Substitutions at the interface of a nanobody with an Asp23/Gls24 family protein

The target was an Asp23/Gls24 family envelope stress response protein from Boudabousia liubingyangii: MAARAMNNTVRAATAEAFEVPTAAVSVSMQQDEAPLHVRVTTALPDKALASGTDLVTVLTTKRAALQPRLTHLLGAEVGTLDLTVASIYHPHEKEVTPTQRNRVE

The starting binder was a nanobody (VHH) of 126 residues: EVQLQASGGGLVQAGGSLRLSCAASGRTSSLLLLAWFRQAPGKEREFVTAILWPGDKPSYTDSVKGRFTISRDNAKNTVYLEMNSLKPEDTAVYYCATEVAIPLDGLKTSGNWAYWGQGTQVTVSS

This is the structural model for those sequences.
């Protein structure tokens, strides 16, 4: 019920919809009253890019499915869902060590 | 900082073709998206196409679908816009822009893009 629980719910649902780890999702929302304004920044998995559809269509479709699901999970209307993609998630393949390997080369 | 250099514009007859280039330099490792915008005299700068920097999934405005193709050469950090079947209404200054994140509702709005190249003029005659 607290803001942390709502935030975690949004993060988990978003990660599931985008098929990315929850660590790849950041959430910001106001806690007052419905309708809620939810902002999400997420990764997009590389396989989401393999379809024949364009990027805007892919993202619009995922937002359209996620927004009503969040309303259901939170028990309050989500009036807006602002979506930002900030990275591409490559699940296993790059065998790239975590970021701390550090780039410093 | 990122620097973008657009080139390849010129004068061409209707029905002809041109290839624009946008070369990126500087801190390019965090770039996610590159787009082309164009601005005809007296008009607002309008979205033409965009491609994800690490991928190849483009998005196009309706008026250029089937005629324009965006592509990428990762080894040169360069994105290309191949323009075919050019029409006089394609006459504009073409700009490339790049961004580190994609706000879905603002992707086609020029004011939401952080890094811009200088424009290259495309003129389609007769």
């Amino acid at each position: 019920m607290a803001a942390r629980a709502m935030n975690n719910t949004v993060r988990a649902a978003t990660a599931e919809a985008f098929e990315v780890p929850t660590a790849a999702v950041s959430v910001s929302m106001q806690q007052d009253e419905a309708p809620l304004h939810v902002r999400v920044t997420t990764a997009l998995p590389d396989k989401a890019l393999a379809s024949g559809t364009d990027l805007v269509t892919v993202l619009t479709t995922k937002r359209a499915a996620l927004q009503p699901r969040l309303t259901h999970l939170l028990g309050a209307e989500v009036g807006t869902l602002d979506l930002t993609v900030a990275s591409i998630y490559h699940p296993h393949e790059k065998e790239v060590t975590p970021t701390q390997r550090n780039r410093v080369e | 900082e990122v620097q973008l250099q657009a080139s390849g514009g010129g004068l061409v007859q209707a029905g002809g073709s041109l290839r624009l280039s946008c070369a990126a330099s500087g801190r390019t490792s965090s770039l996610l998206l590159l787009a082309w915008f164009r601005q005809a005299p007296g008009k607002e700068r309008e979205f033409v196409t965009a491609i994800l920097w690490p991928g190849d999934k483009p998005s196009y405005t309706d008026s250029v679908k089937g005629r324009f193709t965006i592509s990428r050469d990762n080894a040169k950090n360069t994105v290309y816009l191949e323009m075919n079947s050019l029409k006089p209404e394609d006459t504009a200054v073409y700009y490339c822009a790049t961004e580190v994140a994609i706000p879905l509702d603002g992707l086609k709005t020029s004011g939401n893009w952080a890094y811009w190249g200088q424009g290259t003029q495309v003129t389609v005659s007769s």

The site comprised a target strand and adjoining loop, running from D82 to H90, and a partly helical stretch from L49 to R63. In the starting complex, binder CDR3 paired with the strand through the backbones of I102 and L104. Binder L32 in CDR1 covered the end of that strand, and CDR2 lay against the target between L49 and L55. Nothing was assayed; all structures and effects on binding were predicted by a model.

Each variant was made from, and compared with, the best design at that point, termed the template. Substitutions always refer to the binder, and numbering is sequential along each chain rather than by an antibody scheme.

1. P103S/D105E altered CDR3, where P103 had grazed target L83 and T84, and D105 had formed a salt bridge with target R63 while lying near the like-charged target D82. When introduced into this binder, the pair was predicted to impair binding. No reliable pose emerged, so the new contacts were unknown. Removing the proline may have loosened the segment that paired with the strand, but the two effects could not be separated.

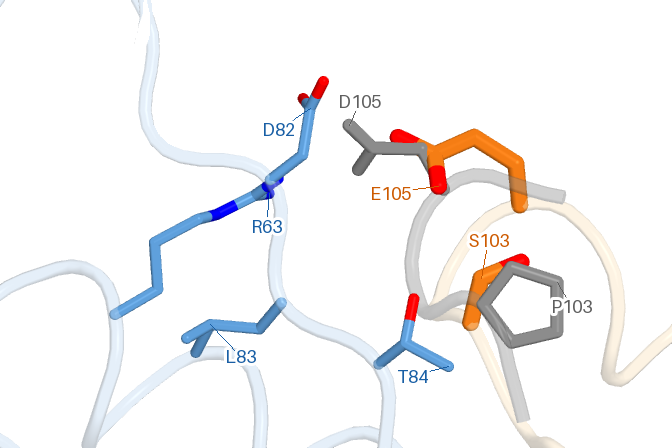
P103S/D105E beside target R63, D82, L83 and T84, with old side chains in gray, new ones in orange and target residues in blue. The close-ups each come from a single predicted structure, whose polar contacts are dashed; the description keeps to bonds found in a majority of the models.

2. L32W/L104N replaced two leucines. L32 had rested on target V85, A86, S87 and I88, and L104 on target V56, L59, R63 and L83. The variant's predicted affinity was lower than the template's, and it could not be placed with confidence. An oversized ring at position 32 or a polar amide on the largely hydrophobic patch around position 104 could each have been responsible.

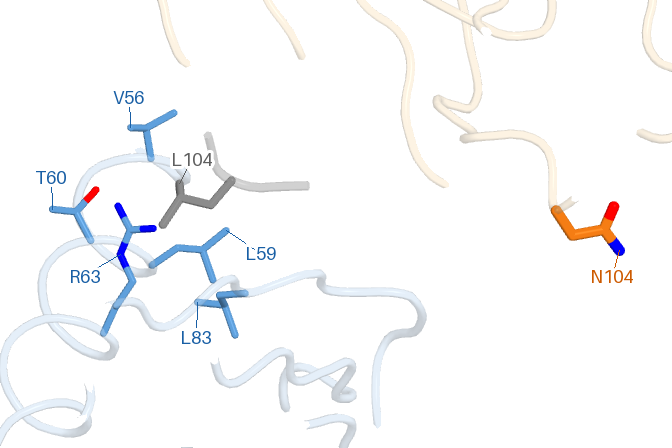
L104N, with the variant laid onto the earlier pose, among target V56, L59, T60, R63 and L83.

3. P54E/D56G changed CDR2, where P54 had only brushed target I88 and D56 had made no lasting contact. With these substitutions, the modelled binder gripped the target far better, and it became the template. E54 lay against target I88 and hydrogen-bonded to target H90, while G56 lightly touched target L49, which binder K57 had left. The glutamate's contacts offered one explanation, although glycine may also have helped the loop adopt a suitable turn.

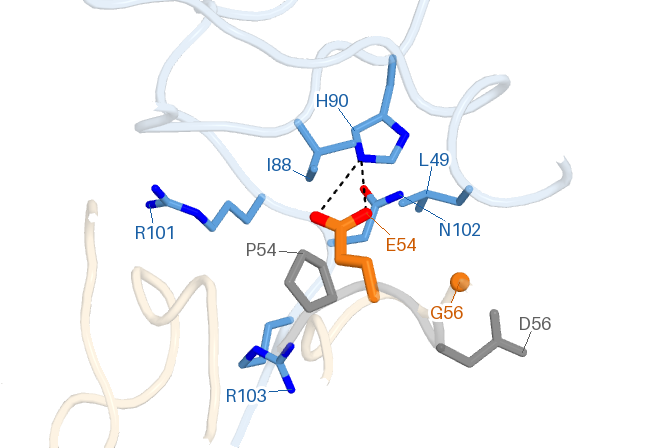
P54E/D56G with nearby target residues, including L49, I88 and H90.

4. S29G/G55Y replaced S29 in CDR1, which had no stable target partner, and G55 in CDR2, which had just reached target L49. For this pair, the predicted consequence was weaker binding. G29 remained out of contact, whereas Y55 pressed against target D46 and L49 and hydrogen-bonded to the backbone of the former. These added contacts did not explain the decline; changing where glycine occurred may have disturbed either loop.

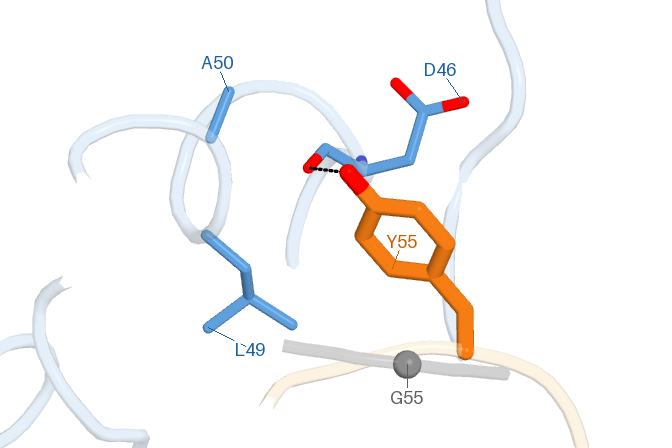
G55Y beside target D46, L49 and A50.

5. L52V/D105W shortened a CDR2 leucine that had touched target L55 and replaced the aspartate paired with target R63. The model suggested that this left affinity far lower than before. V52 contacted target L49 and L55, and W105 lay on target D82 and L83, but the salt bridge was gone and binder L32 no longer reached target S87. Aromatic packing was probably a poor exchange for the charge pair, though the valine may have contributed.

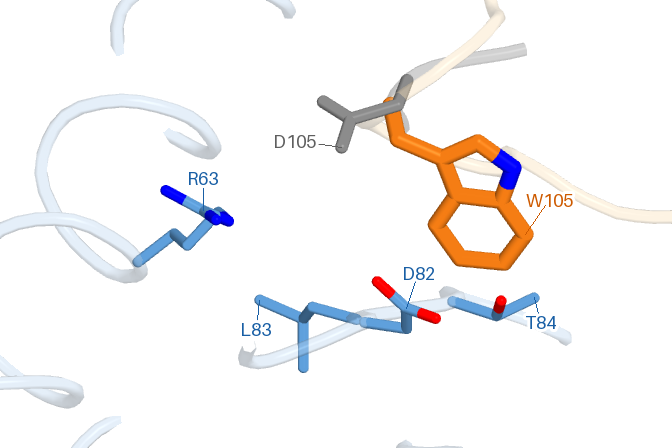
D105W beside target R63, D82, L83 and T84.

6. L107I exchanged a CDR3 leucine, which had rested on target V56, for its isomer. When introduced alone, it was predicted to improve binding, and it was carried forward. I107 kept the same partner, while binder S59 gained contact with target D54 and binder K108 with target V56. Branching closer to the backbone may have settled the surrounding residues against the start of the target helix.

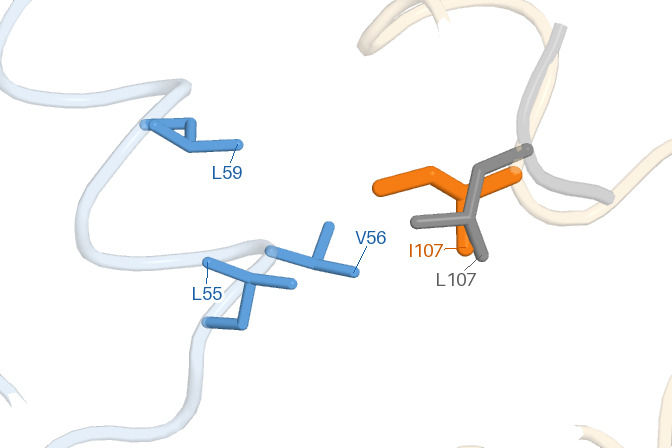
L107I beside target L55, V56 and L59.

7. L104G/I107L removed the side chain seated among target V56, L59, R63 and L83, and reverted the isoleucine on target V56. Compared with the template, the variant's computed affinity was far lower, and no dependable pose was found. The reversion gave up a known predicted gain, and glycine probably added to the cost by vacating the hydrophobic patch and making the paired backbone more flexible.

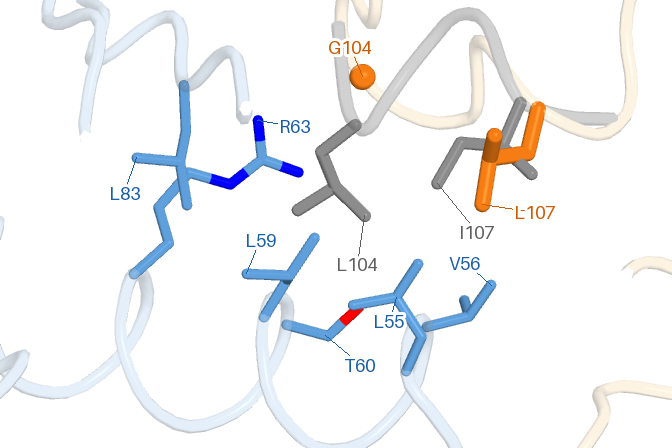
L104G/I107L, with the variant laid onto the earlier pose, near target V56, L59, R63 and L83.

8. S59T/A101V enlarged two small residues, S59 in CDR2 against target D54 and A101 in CDR3 against target A86. With both, the binder was predicted to hold the target far less well. T59 hydrogen-bonded to target D54 and touched target V56, V101 added target T84, and binder I102 gained packing against target L55 and V85. However, binder L32, L33 and L52 lost target S87, L55 and I88, respectively. Extra bulk beside the strand may have shifted the other loops, although the valine was not tested alone.

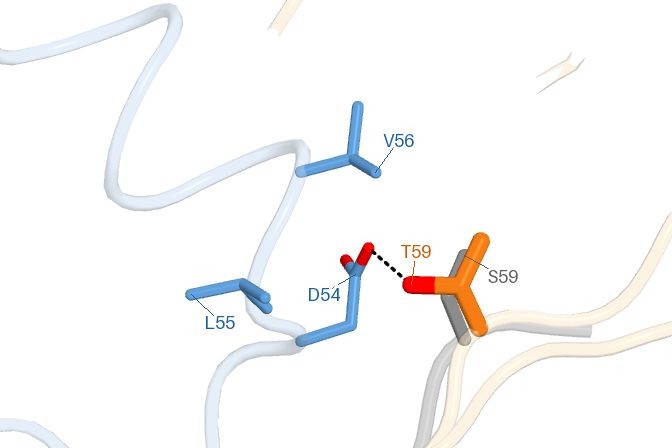
S59T beside target D54, L55 and V56.

9. E54I/L104Y replaced the glutamate at target I88 and H90 and the leucine lying between the target helix and strand. The computed consequence was much weaker binding. The pose moved: I54 met target V85 and I88 without bonding to target H90, and Y104 lay against target R63, T80 and L81, bonding to the backbone of the last. Pairing with target L83 was lost, as were contacts made by binder L32, L33 and L52. Tyrosine plausibly did not fit the leucine's space, and the missing histidine bond may have compounded this.

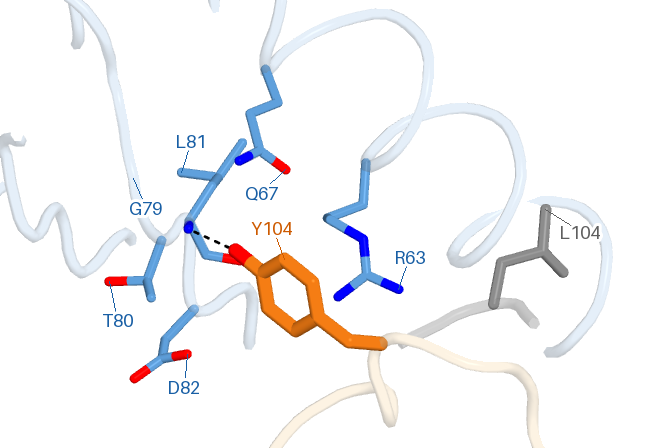
L104Y, with the old binder laid onto the new pose, near target R63, T80, L81 and D82.

10. L32N put a polar residue of similar size in place of the leucine covering target V85 through I88. The model suggested that affinity fell far below that of the template. N32 made only a hydrogen bond to the backbone of target A86. Binder L33 and L52 lost target L55 and I88, respectively, and binder I102 lost its backbone bond to target V85. This single substitution implied that hydrophobic packing at position 32 also supported the neighbouring loops.

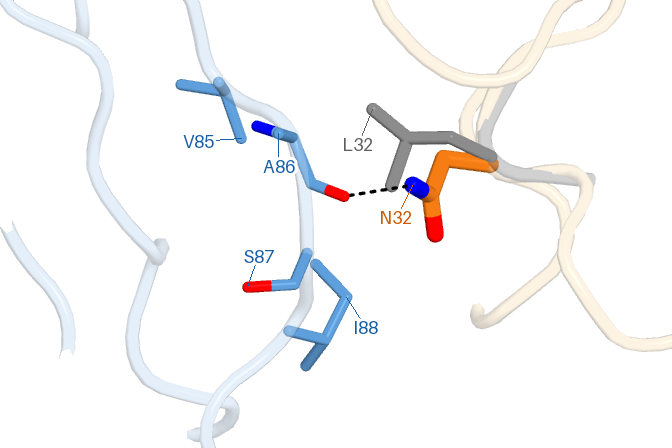
L32N beside target V85, A86, S87 and I88.

11. L32V/D105E shortened the same leucine on target V85 through I88 and lengthened the acid facing target R63. Introduced together, they were predicted to impair binding severely. E105 preserved the salt bridge, still near target D82, but V32 reached only target A86, and binder L33, L52 and L104 also lost contacts. The valine's short reach was the likelier cause, though a cost from the glutamate could not be excluded.

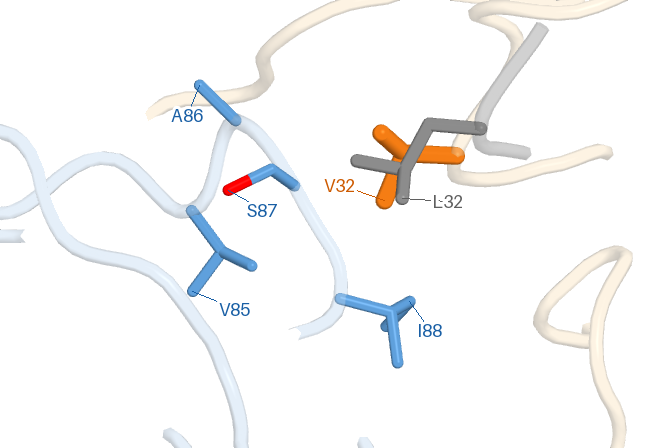
L32V beside target V85, A86, S87 and I88.

12. K57I replaced a CDR2 lysine that had lain along target G52, T53 and D54 and hydrogen-bonded to the backbone of that glycine. The variant's predicted affinity was about the same as that of the template, which was retained. I57 covered the same residues, losing the bond to target G52 but making a backbone bond with target L55. The positive charge therefore appeared dispensable.

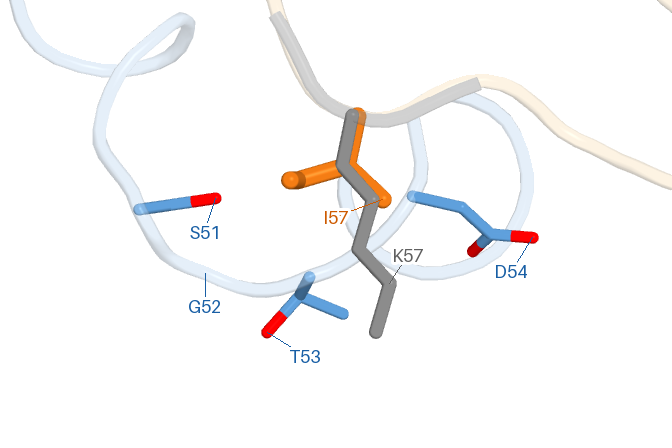
K57I beside target S51, G52, T53 and D54.

13. K57E/I107V reversed the charge lying along target G52 to D54 and trimmed the isoleucine on target V56. With this pair, the modelled grip on the target was far weaker. E57 made the same contacts as I57 had, and V107 still touched target V56, so the contacts alone did not account for the result. Repulsion from target D54 and looser packing by the smaller valine were both possible.

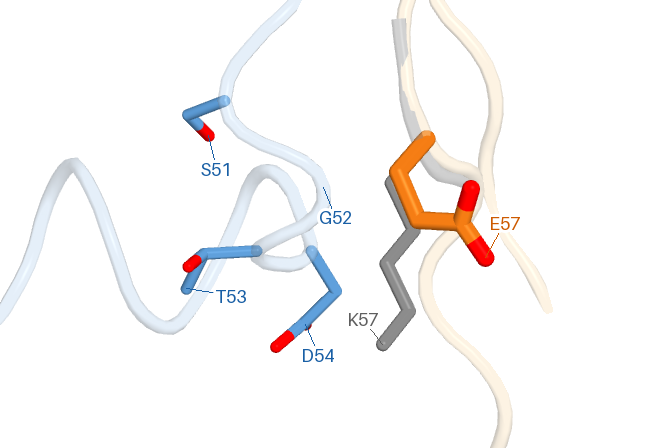
K57E beside target S51, G52, T53 and D54.

14. D105Q neutralised the residue that had paired with target R63 close to target D82. Its predicted consequence was weaker binding. Q105 touched target D82 but could form no salt bridge, and binder L52 and K57 lost packing against target I88 and G52, respectively. Attraction to the arginine apparently outweighed any repulsion from the nearby aspartate.

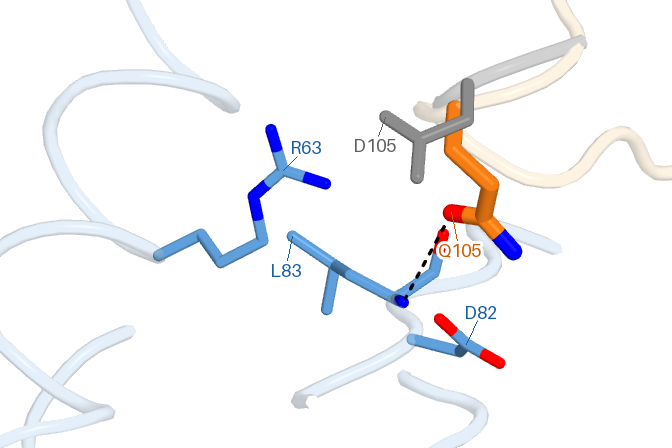
D105Q beside target R63, D82 and L83.

15. L32V/V100I shortened the leucine spanning target V85 to I88 and enlarged a CDR3 valine that had skimmed target A86. The model put affinity far lower than before. V32 again touched only target A86, and I100 made merely marginal contact with target V85 and A86. A second large loss with V32, alongside a different substitution, strengthened the inference that leucine's length mattered.

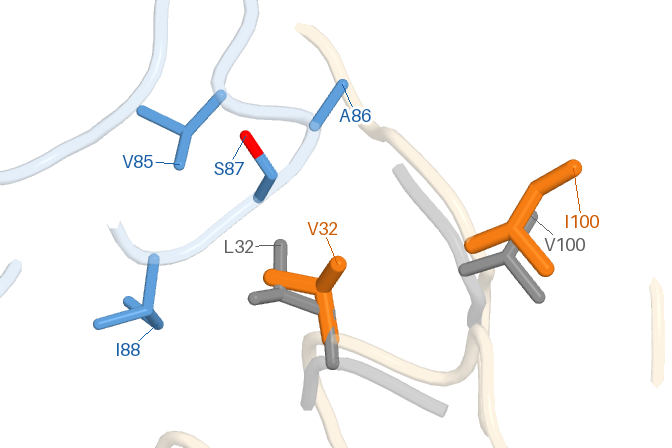
L32V/V100I beside target V85, A86, S87 and I88.

16. S59T/I102F changed the serine against target D54 and the CDR3 isoleucine whose backbone bonded to target V85. When introduced into the template, the pair was predicted to improve binding, and both were carried forward. F102 kept the backbone bond and packed against target L55, L59 and V85, although binder L33 lost target L55. T59 hydrogen-bonded to target D54 and touched target V56. The ring probably filled space between helix and strand, but neither substitution was isolated. The presence of T59 here also pointed to A101V as the likelier liability in variant 8.

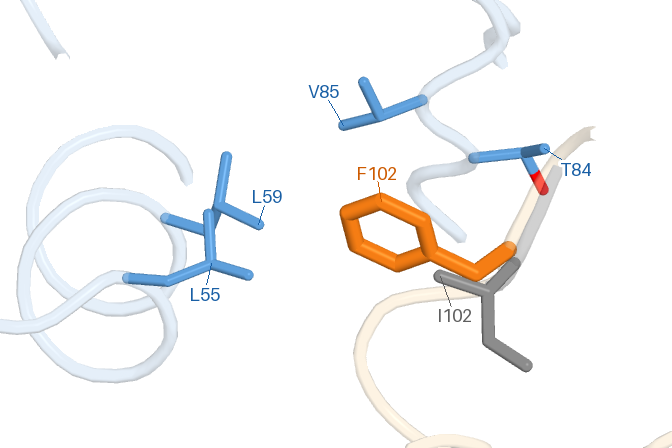
I102F beside target L55, L59, T84 and V85.

17. K57A truncated the lysine that lay along target G52 to D54 and, in this template, bonded to the backbones of target G52 and L55. The variant's computed affinity was essentially unchanged, and the template was kept. A57 still touched target G52 and D54 but made neither hydrogen bond. As with K57I, the long charged side chain seemed to contribute little.

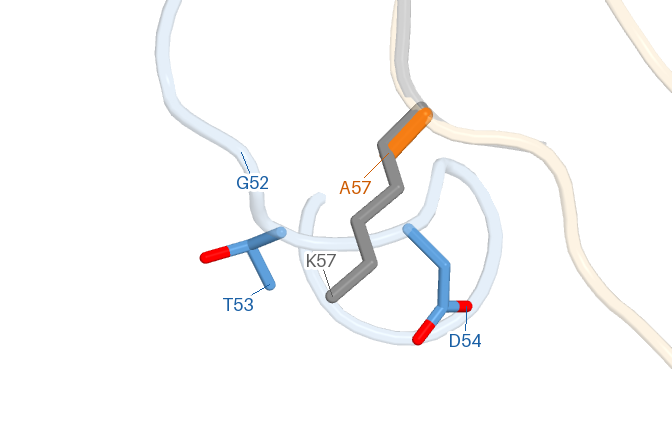
K57A beside target G52, T53 and D54.

18. S29Y/W53F altered residues in CDR1 and CDR2 that had no persistent contact with the target. With these substitutions, the binder was expected to grip less well. Y29 only grazed target T99, and F53 made no steady contact, leaving the decline unexplained by the interface. An indirect effect on loop shape was possible.

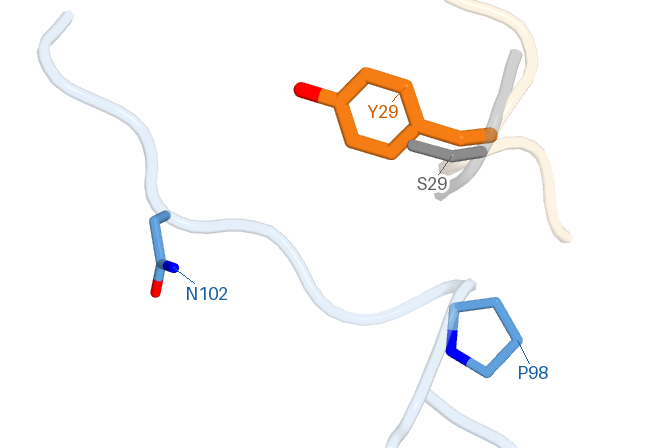
S29Y beside target P98 and N102.

The best design overall was variant 16, which carried P54E/D56G/S59T/I102F/L107I. Its interface was modelled with confidence, and it was predicted to bind far better than the starting nanobody.

Its sequence was: EVQLQASGGGLVQAGGSLRLSCAASGRTSSLLLLAWFRQAPGKEREFVTAILWEGGKPTYTDSVKGRFTISRDNAKNTVYLEMNSLKPEDTAVYYCATEVAFPLDGIKTSGNWAYWGQGTQVTVSS

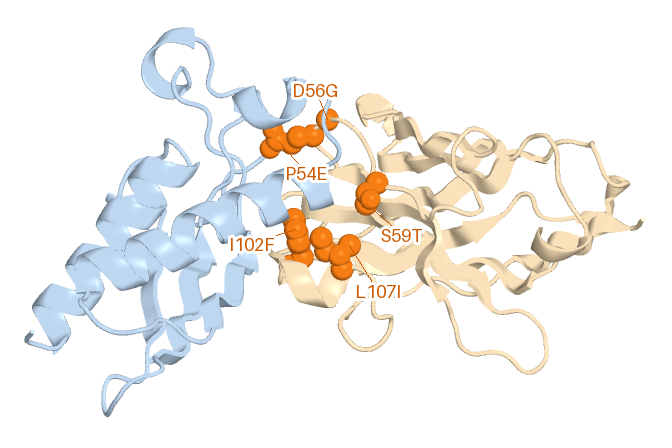
The whole final complex, with the target in pale blue, the binder in pale orange and side chains that differ from the start as orange spheres.

Taken together, the predictions favoured a binder that paired its CDR3 backbone, at positions 102 and 104, with target V85 and L83, and surrounded that pairing with well-fitted hydrophobic side chains. Leucine was preferred at binder position 32, over target V85 to I88, and apparently at 104, between helix and strand. Isoleucine suited position 107 against target V56, and phenylalanine at 102 was favoured together with threonine at 59. At the polar margins, the preferred binder residues were D105, opposite target R63, and E54, which reached target H90 and was introduced with G56. Binder position 57 accepted lysine, isoleucine or alanine.

The predictions argued most directly against asparagine at binder position 32 and loss of the negative charge at 105. Paired substitutions further cautioned against valine or tryptophan at 32, glycine, asparagine or tyrosine at 104, added bulk at 55 or 101, and an acid at 57 combined with a smaller residue at 107. New contacts alone did not ensure better predicted binding: every favoured variant added them while keeping the binder's L32 and L104 packing, strand pairing and salt bridge.